# Designing a minibinder against a TfoX family protein

The site on this actinomycete TfoX family protein mixes oily and charged side chains across strands and loops. A helical binder must bury the former while compensating any charges it shields from water.

Target sequence: MAFDEELAARVRDAVEVRAGGPADEKKMFGGLVFLVNTHMAVGLHHGGGLIMTVGAGGEAAALEHGAVPMERSGWVTVPDEAVADDDALAWWVDTGVAAARARPAKNPRARSVRSGTRP

Starting 94-residue binder: ELKEFYELIKGYDPEVTQFLRRFERDFREEIEEAKRQGLSKKEILRSIIDLGELFEVFLEVFIKEKGIPYDEVEILVAFLFYLVIPYARKVLEQ

Co-folded model of the target and the binder:
């Protein structure tokens, strides 16, 4: 298994609550990507923890919450210990979902998020 | 195009080679899905760029977590010139 399935289930539940419905999931690049507004909101990787962009100006708060910066500016990894608590996980999912929603959709013809249905 | 990519990465550690082959498959499948959905040329090109960004961040995590002593930049350049650019060129020629 390329990513932590138990963490993925926790993330799935949190994204559904925060995004207002089930998000698209894709297995990509050896991990799992949750898509909101056509953008990766939260990603899981083989080493555990999360990968996400934190949006403009969000890096300092992310580091204070235990993230590790990546070479690409504005991206972080979030280790397992930083999301062990459900409240902490919810904070990270909010951060990733908000960043994805702030970006223009890549394909304007994509359907809006609907209860239980995707295009 | 793909022959050159695979010949280049064949010299890498087998674990890295398998990881890169998975990326190529995922990259191709996303582009083919975008074509099937009827996305415009511009939308497909934007998807290619976004896939490149995701590849970069997932590659960094893979190399770091596996402790592989390869230069990430060399792998990114190979991915760019032997996979991404050829696909983008094909889209522009349509």
């Amino acid at each position: 298994m390329a990513f932590d399935e138990e963490l993925a289930a926790r993330v799935r539940d949190a994204v559904e609550v925060r995004a207002g419905g089930p998000a698209d999931e894709k297995k990509m690049f050896g991990g799992l990507v949750f898509l909101v507004n056509t953008h990766m909101a939260v990603g899981l990787h083989h080493g555990g923890g999360l990968i996400m962009t934190v949006g403009a100006g969000g890096e300092a708060a992310a580091l204070e919450h235990g993230a590790v910066p990546m070479e690409r500016s504005g991206w972080v990894t979030v280790p397992d210990e930083a999301v062990a608590d459900d409240d902490a996980l919810a904070w990270w999912v909010d951060t990733g979902v908000a960043a994805a929603r702030a970006r223009p959709a890549k394909n304007p013809r994509a359907r809006s998020v609907r209860s239980g249905t995707r295009p | 195009e793909l022959k050159e990519f695979y010949e280049l990465i064949k010299g890498y550690d087998p674990e890295v080679t398998q990881f890169l082959r998975r990326f190529e498959r995922d990259f191709r499948e996303e582009i083919e899905e975008a074509k099937r959905q009827g996305l415009s040329k511009k939308e497909i090109l934007r998807s290619i760029i976004d896939l490149g960004e995701l590849f970069e961040v997932f590659l960094e995590v893979f190399i770091k977590e596996k402790g592989i002593p390869y230069d990430e930049v060399e792998i990114l350049v190979a991915f760019l010139f032997y996979l991404v650019i050829p696909y983008a060129r094909k889209v522009l020629e349509q």

Structures and outcomes here are all computed, with no measured affinities behind them. Substitutions are in the binder, and each variant is built on and compared with the current lead, initially the starting design.

1. Binder Asp50 and Glu53 form salt bridges with target Lys106 and Arg72 respectively; Phe55 and Lys66 contribute little contact. How would you characterise the effect of p.Asp50Asn, p.Glu53Gln, p.Phe55Thr and p.Lys66Tyr? Predicted binding suffers. Tyr66 reaches target Met1, but both salt bridges and the hydrogen bond from position 53 to target Trp75 vanish. Neutral amides probably suit these basic partners less well.

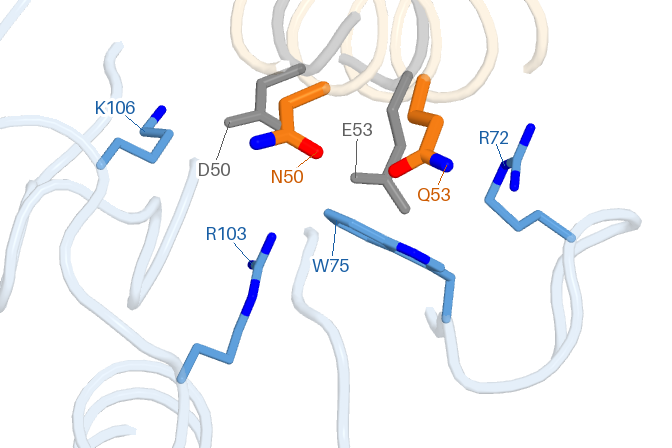
p.Glu53Gln and p.Asp50Asn beside target Arg72, Trp75, Arg103 and Lys106, with old side chains gray, new ones orange and target residues blue. Throughout, dashed lines are the polar contacts of just the one model drawn; the text follows the consensus of the predictions, so the two can differ.

2. Binder Arg22 grazes target Gly30, while Leu54 rests against target Phe29, Met40 and Trp75. Would p.Arg22Tyr with p.Leu54Met tighten or loosen the predicted grip? Neither, likely. Tyr22 finds no lasting partner, and Met54 trades Trp75 for target Met28, apparently an even hydrophobic exchange. Binder Glu53 switches its salt bridge to target Lys106.

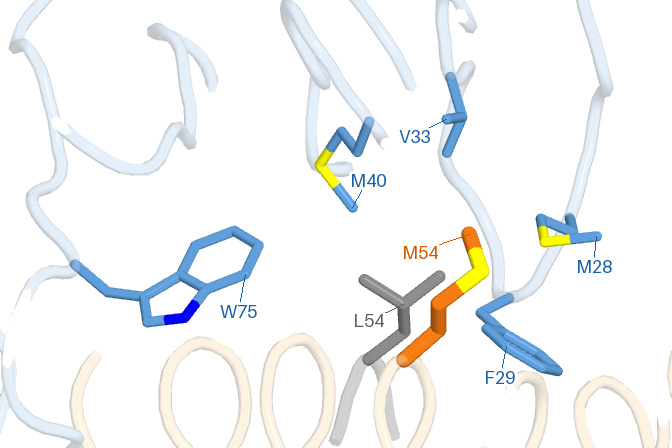
p.Leu54Met among target Met28, Phe29, Met40 and Trp75.

3. Binder Glu53 engages target Arg72 and Trp75, and Phe62 touches target His46. Is p.Glu53Gly with p.Phe62Met better, worse or the same? Worse, by prediction. Gly53 offers only a backbone hydrogen bond to Arg72, and Met62 leaves His46. Lost charge, lost packing and glycine's poor fit in helices could each contribute.

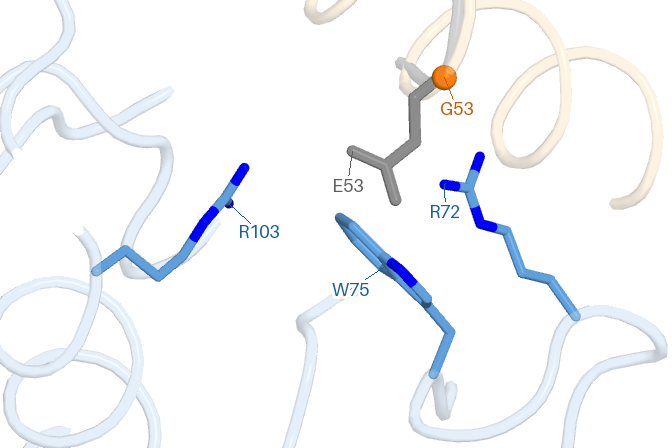
p.Glu53Gly near target Arg72, Trp75 and Arg103.

4. Binder Phe58 nestles among target Phe29, Val33, Met40, His45 and Ile51, with Phe62 against target His46. Do p.Phe58Pro and p.Phe62Arg leave the target held more firmly? No, far less firmly in the prediction. No reliable bound arrangement emerges. Proline probably distorts the third helix while removing a well-enclosed ring, though Arg62 may share responsibility.

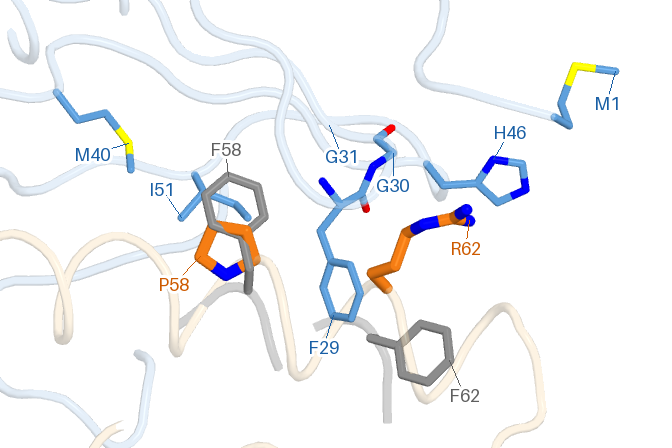
p.Phe58Pro and p.Phe62Arg with target Phe29, Met40, His46 and Ile51.

5. Binder Glu43 brushes target Lys106, Asn107 and Pro108, and Phe58 occupies its hydrophobic pocket. What is the effect of p.Glu43Lys with p.Phe58Leu? Predicted binding suffers greatly. Lys43 has no stable contact, and Leu58 retains only target Phe29. Leucine seems too small for the pocket, although the charge reversal may also matter.

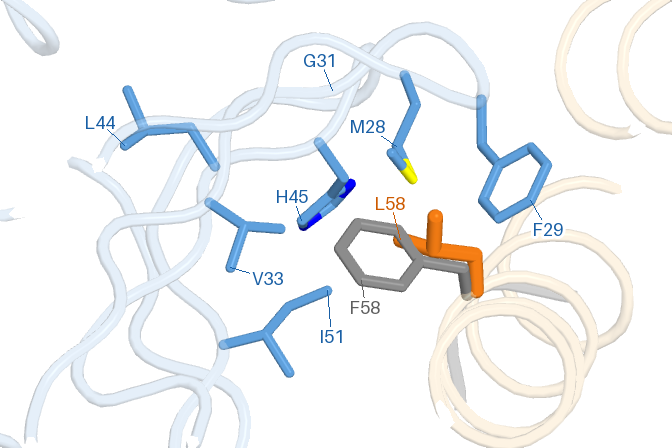
p.Phe58Leu facing target Phe29, Val33, His45 and Ile51.

6. Binder Phe23 and Asp26 touch target Phe29, Leu39 meets target Asn107, and Val61 lies against target His45 and Ile51. Would p.Phe23Leu, p.Asp26Tyr, p.Leu39Trp and p.Val61Asn tighten or loosen the grip? Loosen it sharply, the prediction says. The binder cannot be placed with confidence. Possible causes include losing Asp26's hydrogen bond to the Phe29 backbone and putting polar asparagine beside Ile51.

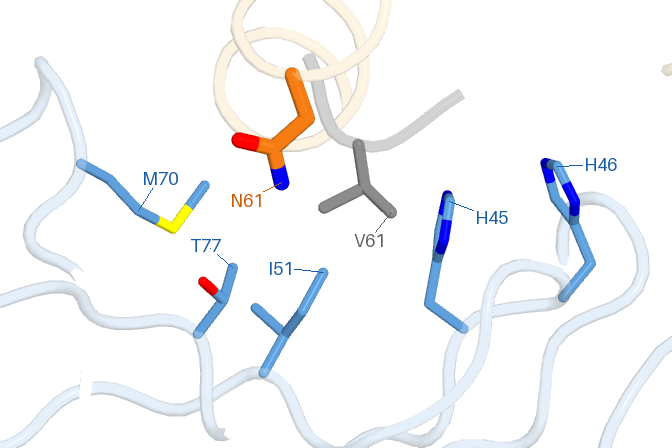
p.Val61Asn near target His45, His46 and Ile51.

7. Binder Leu39 sits in a loop against target Asn107, while Phe55 has no regular partner. Is p.Leu39Tyr with p.Phe55Leu better, worse or the same? Better, as modelled, and both substitutions enter the current lead. Tyr39 keeps Asn107, Leu55 reaches target Phe29, and binder Asp26 adds target Met28. Fuller burial of that oily loop may explain the gain.

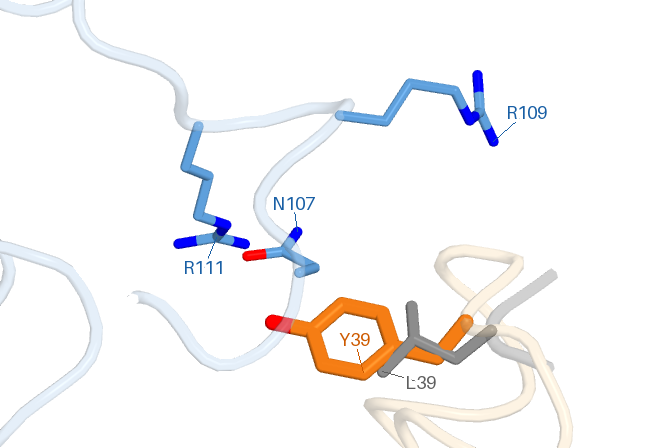
p.Leu39Tyr beside target Asn107, Arg109 and Arg111.

8. Binder Asp50 now pairs with target Arg103 and leans on Lys106; binder Lys64 has no consistent contact. Do p.Asp50Ser and p.Lys64Leu give a firmer hold? No, a much weaker one is predicted. Ser50 merely skims Lys106, Leu64 gains nothing, and binder Leu55 loses target Phe29. Removing negative charge beside basic residues is the likeliest cause.

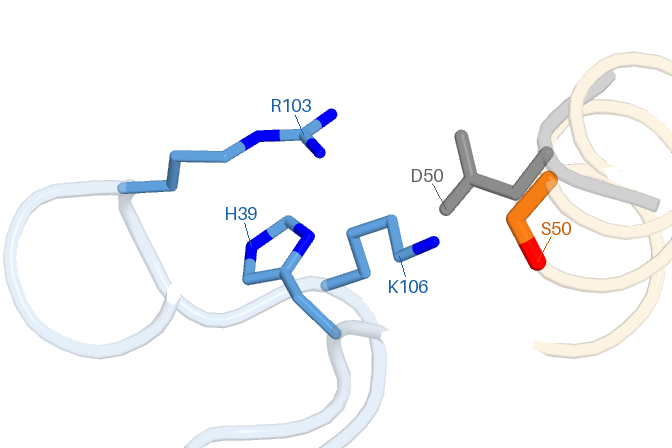
p.Asp50Ser near target His39, Arg103 and Lys106.

9. Binder Glu30 pairs with target Lys26, Arg46 touches target Lys106, Glu60 hydrogen-bonds to the backbone of target Glu71, and Phe62 meets target His46. How would you characterise p.Glu30Gln, p.Arg46Leu, p.Glu60Asn and p.Phe62Tyr together? Predicted binding is essentially unaltered. The Lys26 and Glu71 links go, but Tyr62 adds target Met1, and binder Asp50 gains bonds to target His39 and Lys106. Gains and losses may cancel.

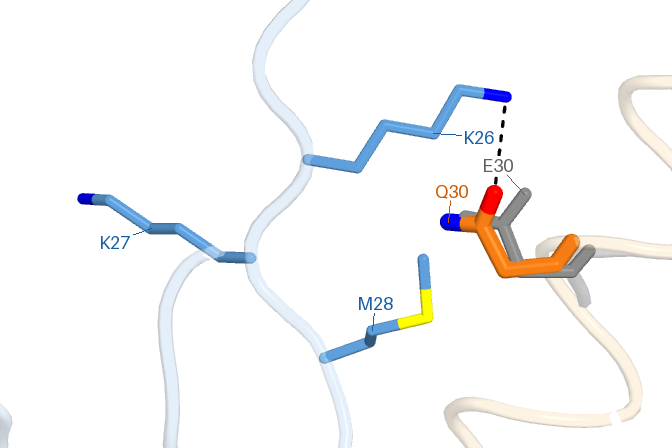
p.Glu30Gln beside target Lys26, Lys27 and Met28.

10. Binder Asp26 touches target Met28 and hydrogen-bonds to the Phe29 backbone, while Phe58 fills its pocket. Would p.Asp26Ile with p.Phe58Leu tighten or loosen the grip? Loosen it greatly, by prediction, leaving no trustworthy complex. Isoleucine's side chain cannot form that hydrogen bond, and leucine probably underfills the pocket, as in variant 5.

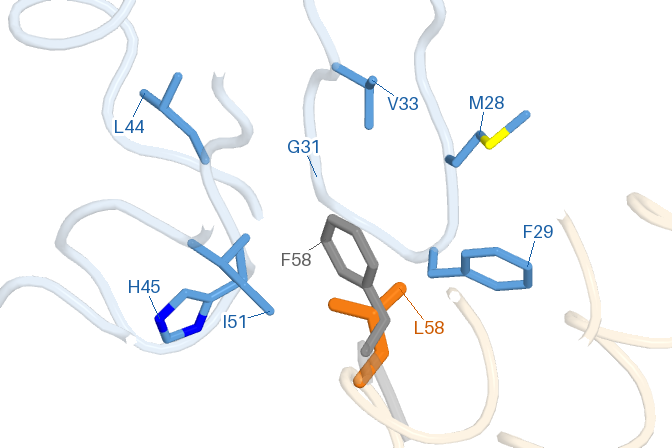
p.Phe58Leu with target Met28, Phe29, Val33, His45 and Ile51.

11. Binder Arg46 lies against target Lys106, and Val77, in the fourth helix, lacks a steady partner. Is p.Arg46Ala with p.Val77Lys better, worse or the same? Better in the prediction, so both carry forward. Lys77 forms a salt bridge with target Glu71. Ala46 hardly reaches Lys106, which now pairs with binder Asp50. Added attraction and relief of repulsion could both help.

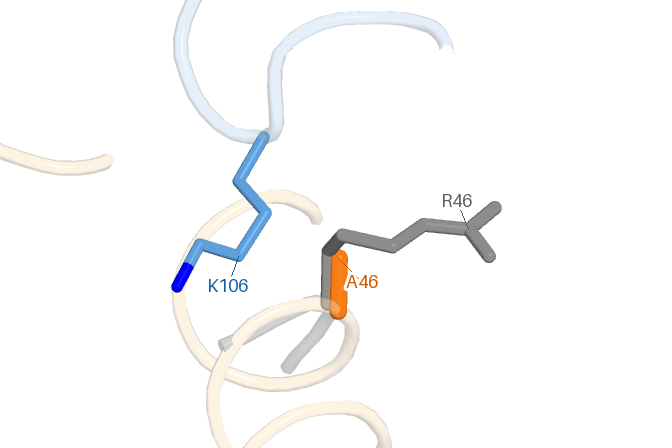
p.Arg46Ala beside target Lys106.

12. Binder Phe19 touches target Met1, Glu29 has no lasting contact, Ser47 grazes target Lys106, and Leu54 meets target Phe29, Met40 and Trp75. Do p.Phe19Trp, p.Glu29Arg, p.Ser47Val and p.Leu54Ile hold the target more firmly? Yes, as computed, and all join the current lead. Trp19 covers target Gly30 and His46, Arg29 hydrogen-bonds to the backbone of target Lys27, and Val47 settles against Lys106. Ile54 keeps Phe29 and Met40. The broader interface may be responsible, but no substitution can be singled out.

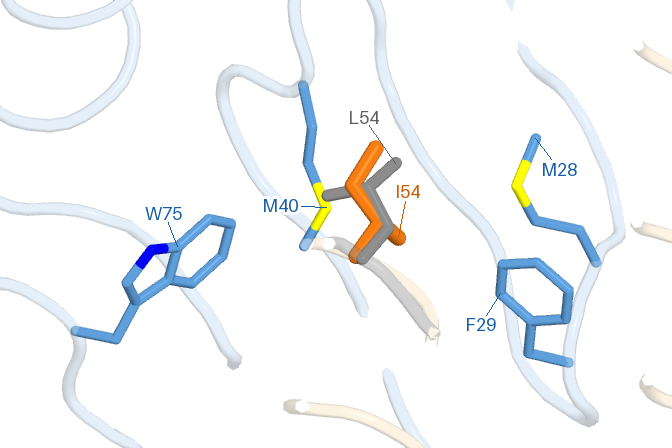
p.Leu54Ile among target Met28, Phe29, Met40 and Trp75.

13. Binder Phe23 touches target Phe29, and Val57 sits among target Ile51, Met70, Arg72 and Trp75. What is the effect of p.Phe23Ser with p.Val57Ala? Predicted binding is about unchanged. Ser23 still meets Phe29, and Ala57 loses only Arg72. Binder Trp19 shifts onto Phe29, perhaps standing in for the missing ring.

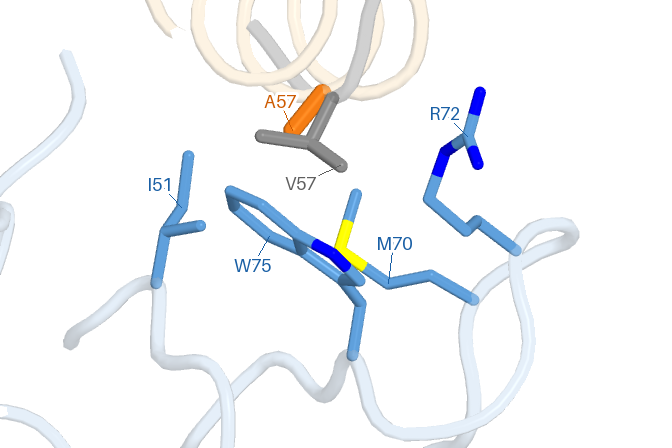
p.Val57Ala among target Ile51, Met70, Arg72 and Trp75.

14. Binder Phe23 still rests on target Phe29, while Ile44 makes no regular target contact. Would p.Phe23Ser with p.Ile44Thr tighten or loosen the predicted grip? Probably neither. Thr44 stays uninvolved, and binder Trp19 again leaves target Gly30 and His46 for Phe29. The ring at 23 seems dispensable, at least with Trp19 present.

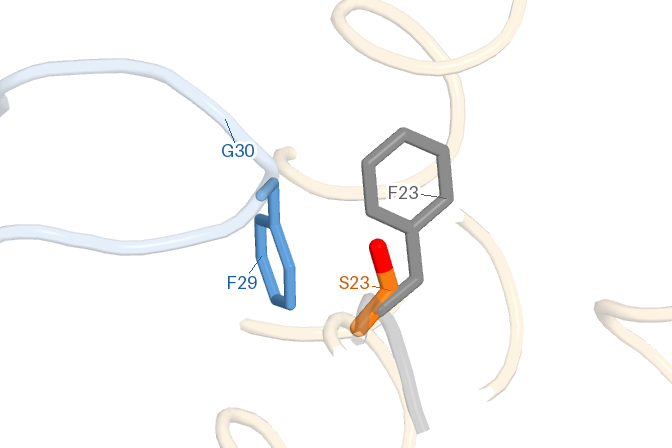
p.Phe23Ser near target Phe29 and Gly30.

15. Binder Glu56 pairs with target Arg72, and Glu65 lies along target His46 and Gly47. Is p.Glu56Ala with p.Glu65Val better, worse or the same? Worse, as modelled. Val65 preserves its contacts, but Ala56 cannot form a salt bridge. Binder Glu53 and Lys77 also lose theirs, to target Arg72 and Glu71, suggesting an interdependent network of charges.

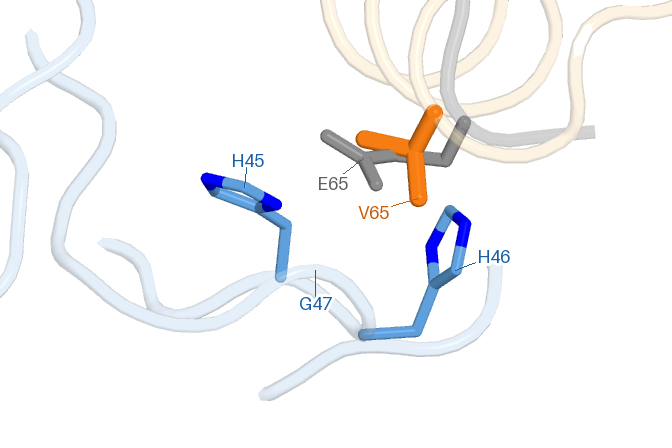
p.Glu65Val beside target His45, His46 and Gly47.

16. Binder Ile54 touches target Phe29 and Met40, and Val57 meets target Ile51, Met70, Arg72 and Trp75. Do p.Ile54Leu and p.Val57Trp give a firmer hold? No, the predicted hold is far weaker. Trp57 extends to target Met40, Met52 and Thr53, but binder Phe58 loses Met40 and Glu53 loses its Trp75 hydrogen bond. Since earlier leads accommodate Leu54, crowding by tryptophan is the likelier cause.

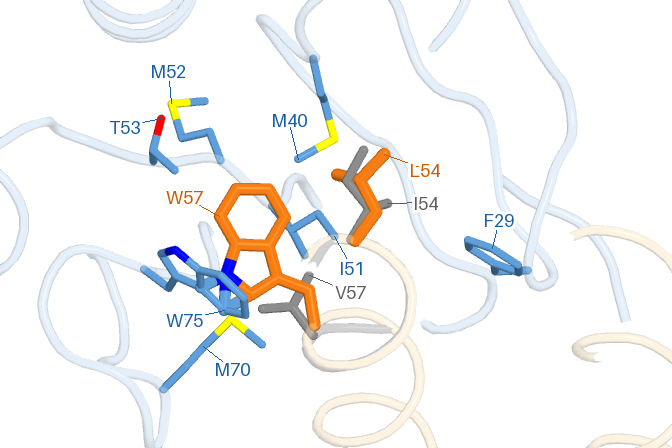
p.Val57Trp and p.Ile54Leu with target Phe29, Met40, Ile51, Met70 and Trp75.

17. Binder Tyr39 touches target Asn107, and Asp50 bridges target Arg103 and Lys106. How would you characterise p.Tyr39Met with p.Asp50Tyr? Predicted binding suffers. Met39 moves to target Arg109, while Tyr50 only brushes target Leu35, Thr38 and His39. An uncharged ring probably cannot replace the acid here.

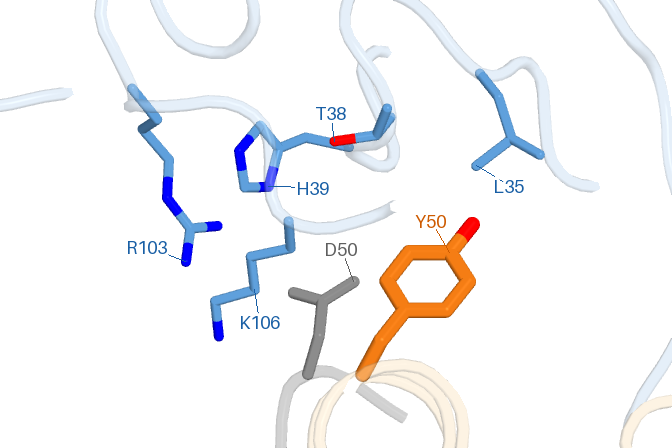
p.Asp50Tyr near target Leu35, Thr38, His39, Arg103 and Lys106.

18. Binder Val47 lies against target Lys106, and Asp50 pairs with both Lys106 and Arg103. Would p.Val47Trp with p.Asp50Glu tighten or loosen the predicted grip? Neither, it seems. Trp47 reaches target Lys26 and Leu35, while Glu50 exchanges the salt bridges for hydrogen bonds to target His39 and the Met40 backbone. The acid apparently can serve different partners, though Trp47 may also compensate.

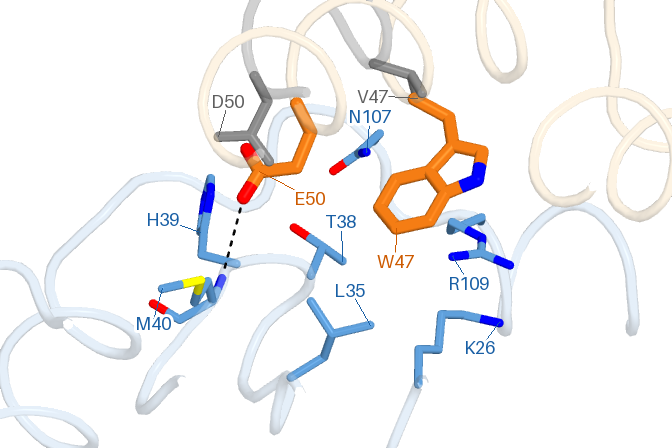
p.Asp50Glu and p.Val47Trp with target Lys26, Leu35, His39 and Met40.

The best design is variant 12, which also carries the substitutions of variants 7 and 11. It is predicted to bind far better than the starting design, with a confidently modelled interface.

Final binder: ELKEFYELIKGYDPEVTQWLRRFERDFRREIEEAKRQGYSKKEILAVIIDLGEILEVFLEVFIKEKGIPYDEVEILKAFLFYLVIPYARKVLEQ

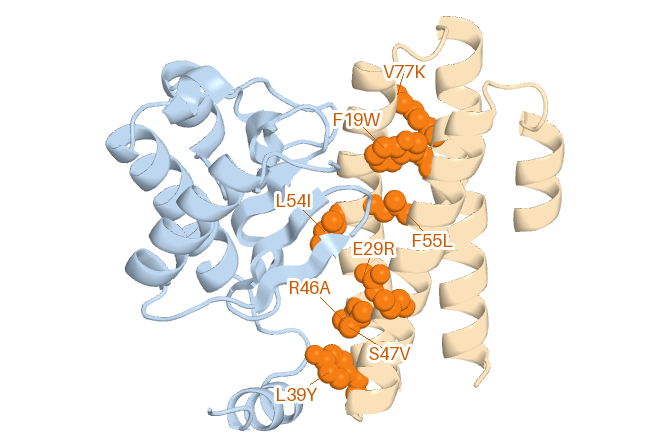
The final complex, with the target pale blue, the binder pale orange and side chains differing from the start as orange spheres.

The predictions favor a hydrophobic centre ringed by complementary charges. Binder Phe58 fills the pocket lined by target Phe29, Val33, Met40, His45 and Ile51, supported by aliphatic side chains at 54, 55 and 61 and a small one at 57. Binder Asp26 holds the backbone of target Phe29.

Around this centre, they favor acids at binder positions 50, 53 and 56, facing target Arg103, Lys106 and Arg72. Lysine at 77, opposite target Glu71, and alanine in place of arginine at 46 help as a pair. Binder Trp19, Arg29, Tyr39 and Val47 also arrive in improved variants, while position 23 tolerates serine.

The predictions discourage leucine or proline at 58, tryptophan at 57, hydrophobic replacements for Asp26, and neutralising the acids at 50, 53 or 56. Every variant combines substitutions, so these preferences remain inferences, best supported where a pattern repeats.